Designing a nanobody against the YjcQ protein

The target was the YjcQ protein from Bacillota, or possibly one domain of it: MNRKKIIYSILKEVQEGNEPKAVDYELSQGEFADIAQIIKDEGLLSNVAIAGGRIVWLNASKITLKGIEYLEQNSPLSKTYRGLKEVRDWLKL

The starting design was a 120-residue nanobody, numbered here sequentially and not by an antibody scheme: QVQLQESGGGLVQPGGSLRLSCAASGSDSRFIFMGWYRQDPGKGRELVALIFENGSTYYAGSVKGRFTISRDNAKNTVYLEMSSLKPEDTAVYYCNAAAPGSDHNIEEFWGQGTQVTVSS

Predicted starting complex, target first:
Amino acid sequence: MNRKKIIYSILKEVQEGNEPKAVDYELSQGEFADIAQIIKDEGLLSNVAIAGGRIVWLNASKITLKGIEYLEQNSPLSKTYRGLKEVRDWLKL
Amino acid sequence: QVQLQESGGGLVQPGGSLRLSCAASGSDSRFIFMGWYRQDPGKGRELVALIFENGSTYYAGSVKGRFTISRDNAKNTVYLEMSSLKPEDTAVYYCNAAAPGSDHNIEEFWGQGTQVTVSS
């Protein structure tokens, strides 16, 4: 699991007003919830809801200052990241 | 100060129907989601259904096609229409709601539960 890249993608997409889902990354709901829990615990997005420990809801989420710092610390990823439609191939690089 | 109050539980025969209601009081906040869990004696709580602020829904596989969740935003109330009830649906049903809290966090609220018993 390429956790760093997946977190980068989730933050970038939420910043752009999109709602990334487990299926976009070929993850189970539980795997996606585990990553969302990390994002929540690190404070990278606001209002991360994880219902029943496995149903992730990001529509109320906004990127935080810590989330912006995460994107900046991982800025080389911006050179190859092309959005959700290409994310599965991007995760293989 | 948020309080959730369930109603509509009871005893019903197999194949019957019930409608559960859960009214939220004491909240100025818009709920991100509302939903229902249930708990069998001696087991943990099982997520049954959720409805999100945009109207999207989730159902547990065991109830999909038989249960319908809905909400009335004007009354700040969530409903669970339960049909084709089976003995295995017997449980205490708990209302759940989530709202934005402090420090970018979500705050969750729970009702006290309402008993549903499906028995011949």

It sat mainly on the target's strands. In CDR1, Ile32 lay against target Trp57 and Ala60, while Phe33 covered target Ala49 and Ala51. In CDR2, Leu50 touched target Ala51 and Ile55, Phe52 spanned target Ile55 and Trp57, and Asn54 and Ser56 leaned on that same tryptophan. Binder Tyr58 hydrogen-bonded to target Arg54 and rested on Ile55, and framework Tyr37 bonded to the backbone of target Gly52. From CDR3, His104 and Ile106 settled around target Asn47.

All structures and outcomes here were computed, and none was checked by experiment.

1. F52R/A98W probably made a much worse binder. Binder Phe52 had covered target Ile55 and Trp57, whereas Ala98 had no stable partner. The mutant could not be placed reliably on the target, so the contacts did not reveal which replacement mattered. The starting design remained the incumbent, meaning the best so far and the parent of the next mutant.

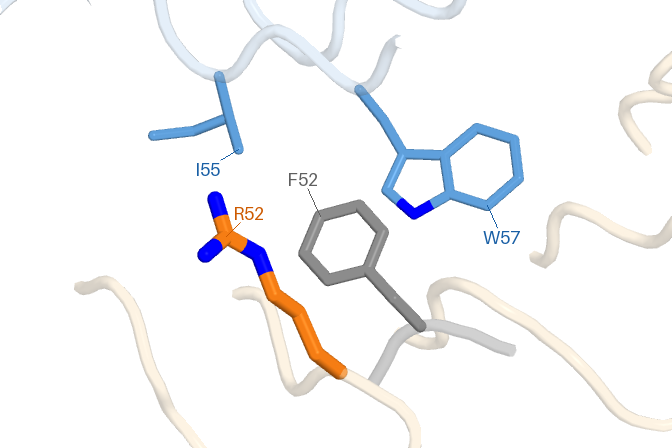
F52R beside target Ile55 and Trp57, with the old side chain gray, the new one orange and target residues blue. These views use one predicted model apiece and draw its polar contacts as dashes; the discussion ignores those that don't recur across predictions.

2. The predicted effect of L50V/Y58L/P100H on binding was strongly negative, and no dependable pose emerged. Binder Leu50 and Tyr58 had both touched target Ile55, while Pro100 only grazed the target. Valine has less reach than leucine, and leucine cannot reproduce tyrosine's hydrogen bond to target Arg54, so either loss may have contributed.

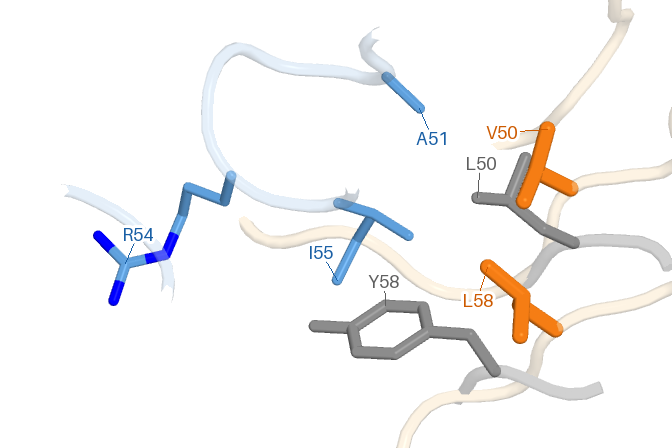
Y58L and L50V with target Ala51, Arg54 and Ile55.

3. For F52R/S56E, the computed binding verdict was favorable. Binder Arg52 gave up target Ile55 but kept Trp57, reached Asn59 and formed a salt bridge with Glu19. Binder Glu56 left the tryptophan and paired with target Lys21. That lysine also lay near Arg52, so the new acid may have eased repulsion between the two positive charges. This mutant became the incumbent.

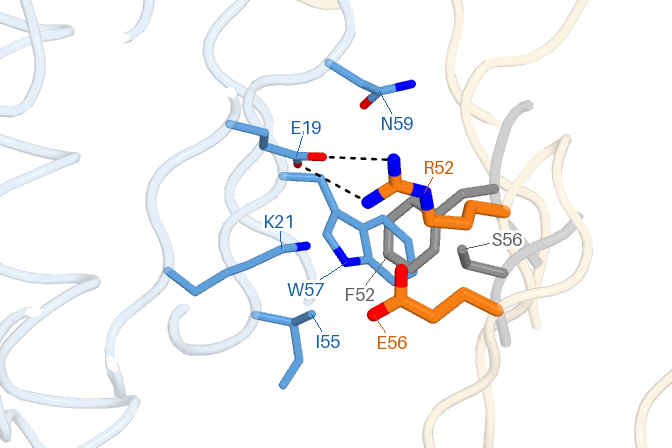
F52R and S56E among target Glu19, Lys21, Ile55, Trp57 and Asn59.

4. The binder was altered by S29F/A98W, and its predicted grip tightened. Position 29 stayed out of steady contact, but Trp98 now lay across target Ala49, Ile50 and Ala51, plausibly covering surface that alanine could not reach. The pose shifted, separating binder Tyr37 from target Gly52 and bringing binder Phe33 and Arg52 onto target Ile55. Both replacements were kept. Arg52 and Trp98 had fared badly together in the first mutant, so their value evidently depended on the surrounding sequence.

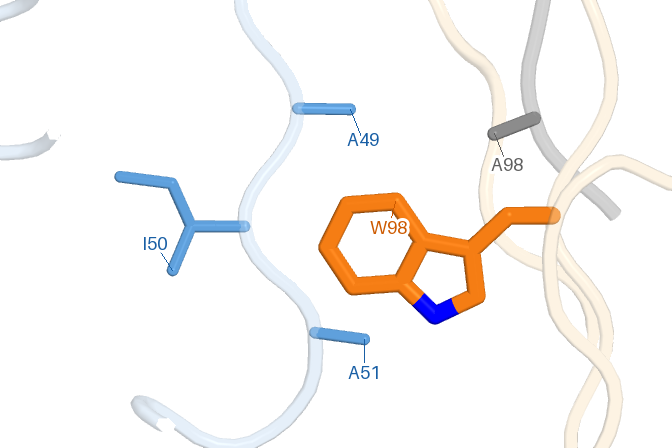
A98W with target Ala49, Ile50 and Ala51.

5. Against the target, I32V/H104G made for a far worse predicted binder. Valine still touched target Trp57, as isoleucine had, and binder position 104 merely brushed target Asn47 both before and after. The contacts did not explain so large a drop.

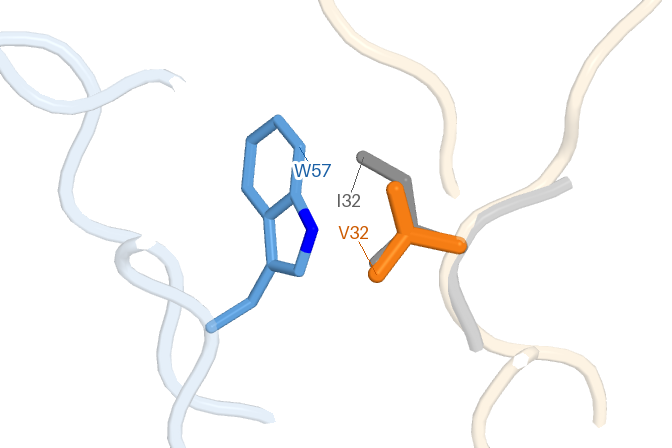
I32V next to target Trp57.

6. With F33L/T57V in place, the binder was expected to bind much worse, and its position became uncertain. Binder Phe33 had spread over target Ala49, Ala51, Ile55, Val56 and Trp57, a patch that a shorter, branched leucine might cover poorly. Binder Thr57 had bonded to target Gln29 through its backbone, which valine could in principle also do, but the replacements were not tested separately.

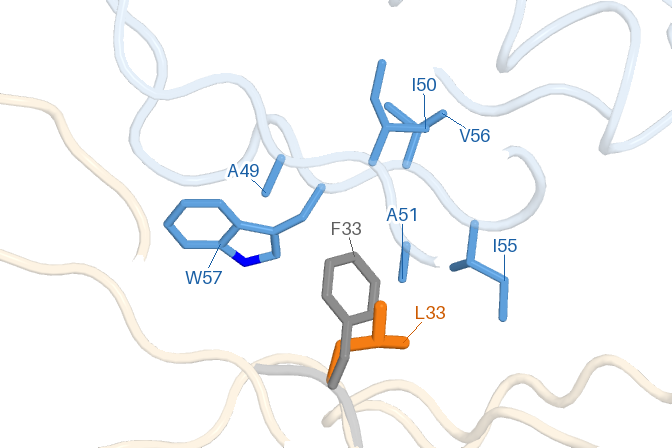
F33L laid onto the earlier pose, with target Ala49, Ala51, Ile55 and Trp57.

7. E53G/E56Y/T57F probably gave a far weaker binder, with no convincing pose. In the incumbent, binder Glu53 hydrogen-bonded to target Trp57, while Glu56 and the Thr57 backbone both bonded to target Gln29. Removing one polar side chain and crowding two rings into the loop may have disrupted this network.

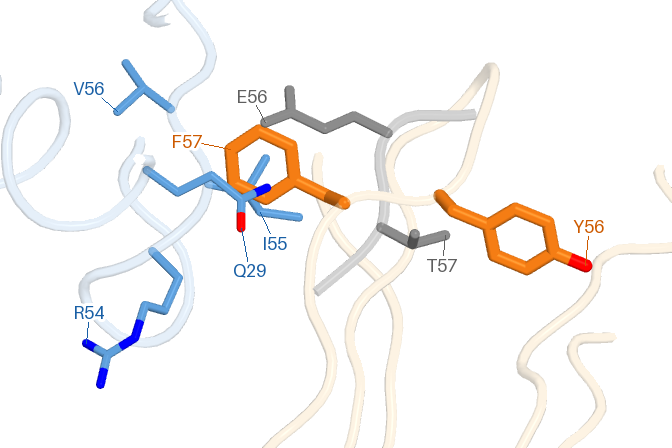
E56Y and T57F overlaid on the earlier pose, near target Gln29, Arg54, Ile55 and Val56.

8. The modelled effect of R52N/Y58F on binding was sharply negative, leaving the placement unresolved. Binder Arg52 had paired with target Glu19, bonded to the Val56 backbone and lain along Ile55 and Trp57. Asparagine has neither its charge nor its length. Phenylalanine, meanwhile, lacks the hydroxyl that binder Tyr58 could offer target Arg54, so two polar anchors were probably lost together.

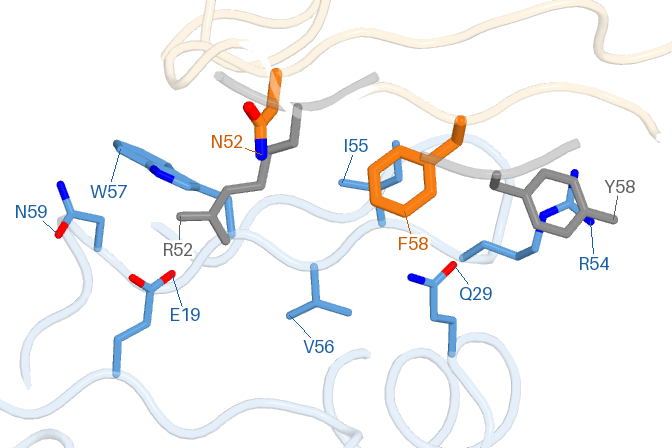
R52N and Y58F with target Glu19, Gln29, Arg54, Ile55, Val56 and Trp57.

9. Looking at I32V/Y58D/H104N, the predicted binding verdict was very unfavorable. No trustworthy complex emerged. Aspartate might seem a natural partner for target Arg54, but binder Tyr58 had also pressed against target Gln29, Arg54 and Ile55, which a short acid could hardly match. The other two replacements may have shared the blame.

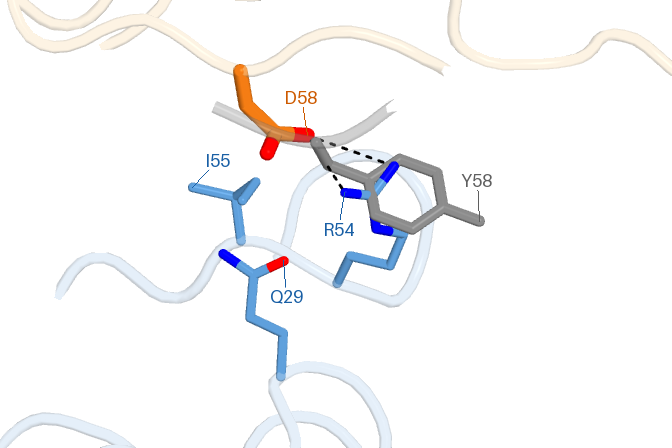
Y58D beside target Gln29, Arg54 and Ile55.

10. After L50T/R52D/Y58W, the binder's computed grip loosened greatly, and it had no well-defined pose. Aspartate put a negative charge where binder Arg52 had faced target Glu19, which suggested repulsion. Threonine also offered less nonpolar surface to target Ala51 and Ile55, and tryptophan changed both the bulk and the hydrogen-bonding group beside target Arg54.

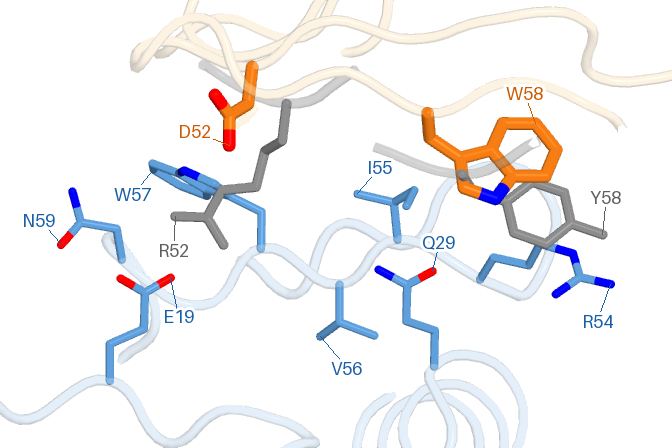
Y58W and R52D among target Glu19, Gln29, Arg54, Ile55 and Trp57.

11. I32V/W98K made for a much poorer binder in the prediction, without a reliable placement. Binder Trp98 had covered target Ala49, Ile50 and Ala51, a nonpolar stretch with no countercharge for lysine. That mismatch was a reasonable explanation, although I32V was again present.

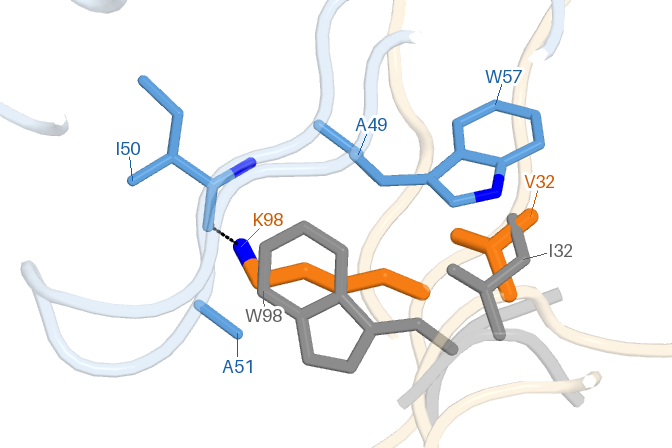
W98K and I32V with target Ala49, Ile50, Ala51 and Trp57.

12. Carrying I32V/L50F, the binder was predicted to bind far worse. Both positions kept their target partners, Trp57 for Val32 and Ala51 and Ile55 for Phe50. Nearby, however, binder Arg52 lost its bond to the target Val56 backbone, and binder Glu56 traded target Gln29 and Ile55 for a salt bridge with Lys21. The larger ring may have nudged CDR2 out of place, though the valine could also have been responsible.

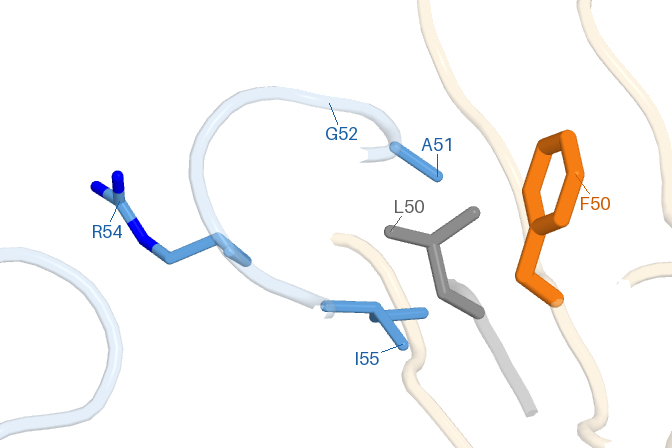
L50F near target Ala51, Gly52, Arg54 and Ile55.

13. E53D/N54D probably gave a better binder, as computed. Binder Asp53 preserved the hydrogen bond to target Trp57 with a shorter side chain. Binder Asn54 had scarcely reached target Lys21, whereas Asp54 formed a salt bridge with it. That pairing was the likeliest benefit, although neither replacement was isolated. Both passed into the incumbent.

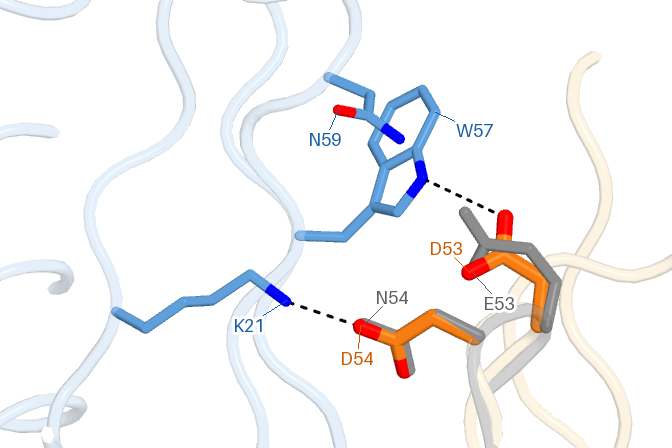
E53D and N54D with target Lys21, Trp57 and Asn59.

14. The expected effect of E56S/W98K on binding was heavily negative, and no clear pose was found. Serine was probably too short to replace the contacts of binder Glu56 with target Gln29 and Ile55. Lysine again removed the ring lying over target Ala49, Ile50 and Ala51, this time without I32V, which strengthened the case against a charge there.

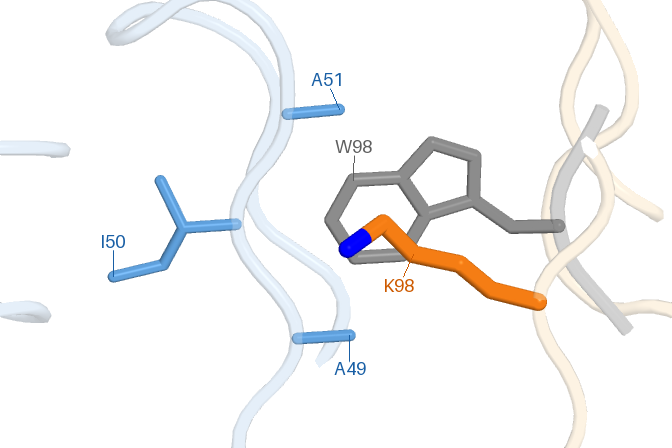
W98K beside target Ala49, Ile50 and Ala51.

15. On L50Y/D54R, the modelled binding verdict was decidedly unfavorable, with the complex left uncertain. Arginine replaced the acid paired with target Lys21, presumably turning attraction into repulsion. Tyrosine may also have been too bulky for the space that binder Leu50 occupied against target Ala51 and Ile55.

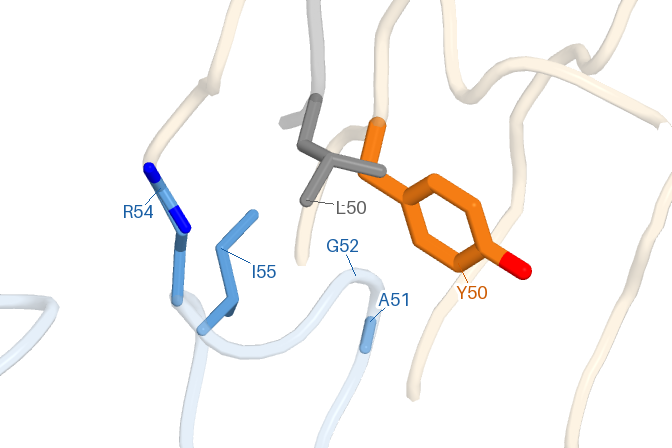
L50Y with target Ala51, Gly52, Arg54 and Ile55.

16. The binder was changed by F33M/P100L/H104G, and its predicted hold tightened. Met33 retained target Ala49, Ala51, Ile55 and Trp57, losing only Val56; its flexible, unbranched chain may have fitted where leucine had not. In CDR3, Leu100 skimmed target Trp57 and Ala60, the Gly104 backbone bonded to target Asn47, and binder Ile106 gained contact with that asparagine. All three replacements were carried forward, with the credit undivided. H104G was thus acceptable here, which cast more suspicion on I32V in the fifth mutant.

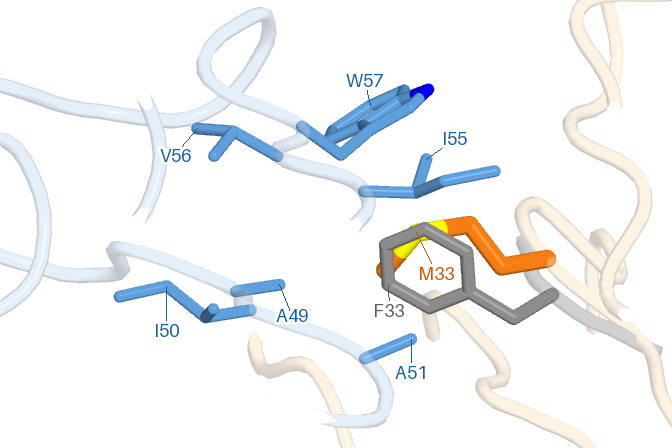
F33M among target Ala49, Ala51, Ile55, Val56 and Trp57.

17. R30S/I32F/D53L made for a far worse modelled binder that could not be positioned with any certainty. All three binder positions had bordered target Trp57: Arg30 marginally, Ile32 by packing and Asp53 through a hydrogen bond. Leucine cannot supply a side-chain hydrogen bond, and phenylalanine may have crowded the tryptophan.

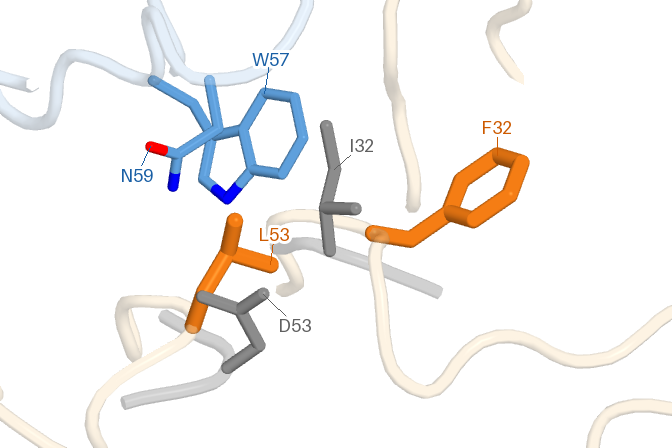
D53L and I32F placed on the earlier pose, beside target Trp57 and Asn59.

18. With L50D/R52L in place, the binder was expected to bind much more weakly. Asp50 found a salt bridge with target Arg54, but the pose moved and Leu52 had no lasting contact. Although binder Trp98 reached target Trp57, binder Met33, Asp53 and Asp54 lost their links to target Ala49, Trp57 and Lys21, respectively. The new charge pair apparently could not repay those losses, and the incumbent stood.

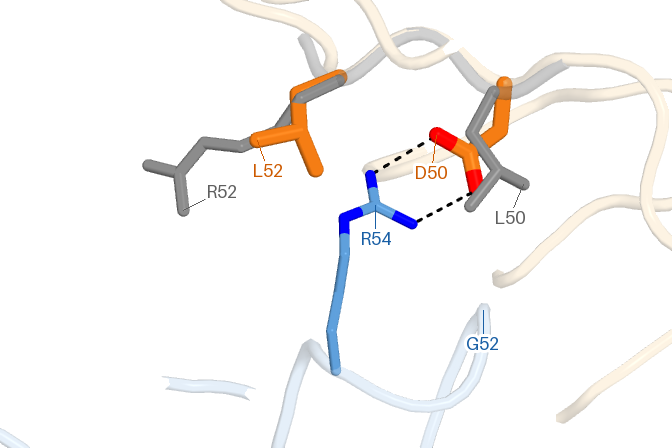
R52L and L50D near target Gly52 and Arg54, with the old binder laid onto the new pose.

The best design overall was the sixteenth mutant: QVQLQESGGGLVQPGGSLRLSCAASGSDFRFIMMGWYRQDPGKGRELVALIRDDGETYYAGSVKGRFTISRDNAKNTVYLEMSSLKPEDTAVYYCNAWALGSDGNIEEFWGQGTQVTVSS

It carried S29F/F33M/F52R/E53D/N54D/S56E/A98W/P100L/H104G and was predicted to bind far better than the start, with a confidently modelled interface.

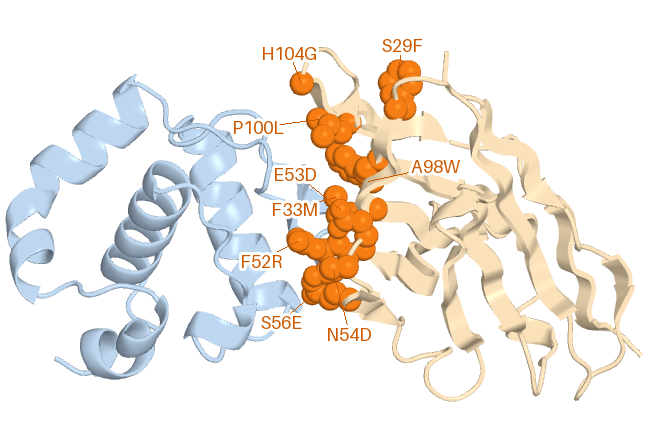
The whole final complex, with the target pale blue, the binder pale orange and side chains that differ from the start as orange spheres.

The predictions favored nonpolar coverage of the target's strands at Ala49, Ile50, Ala51, Ile55 and Trp57. On the binder, that meant isoleucine at 32, methionine or phenylalanine at 33, a medium-sized leucine at 50 and a broad tryptophan at 98.

Around that core, they favored matched polar partners. Binder Arg52 combined packing with a salt bridge to target Glu19, an acid at 54 met target Lys21, and an acid at 53 bonded to target Trp57. Binder Glu56 engaged target Gln29, and Tyr58 gave target Arg54 both a ring and a hydrogen bond. At the edges, binder Tyr37 and the Gly104 backbone held target Gly52 and Asn47.

They disfavored designs with a short or acidic residue in place of binder Arg52, a positive charge at 54 or 98, leucine at 33, or any of the tested substitutes for Ile32, Leu50 and Tyr58. Because replacements always came in groups, these preferences were inferences, but together they favored keeping the nonpolar core snugly covered while pairing the charges at its rim.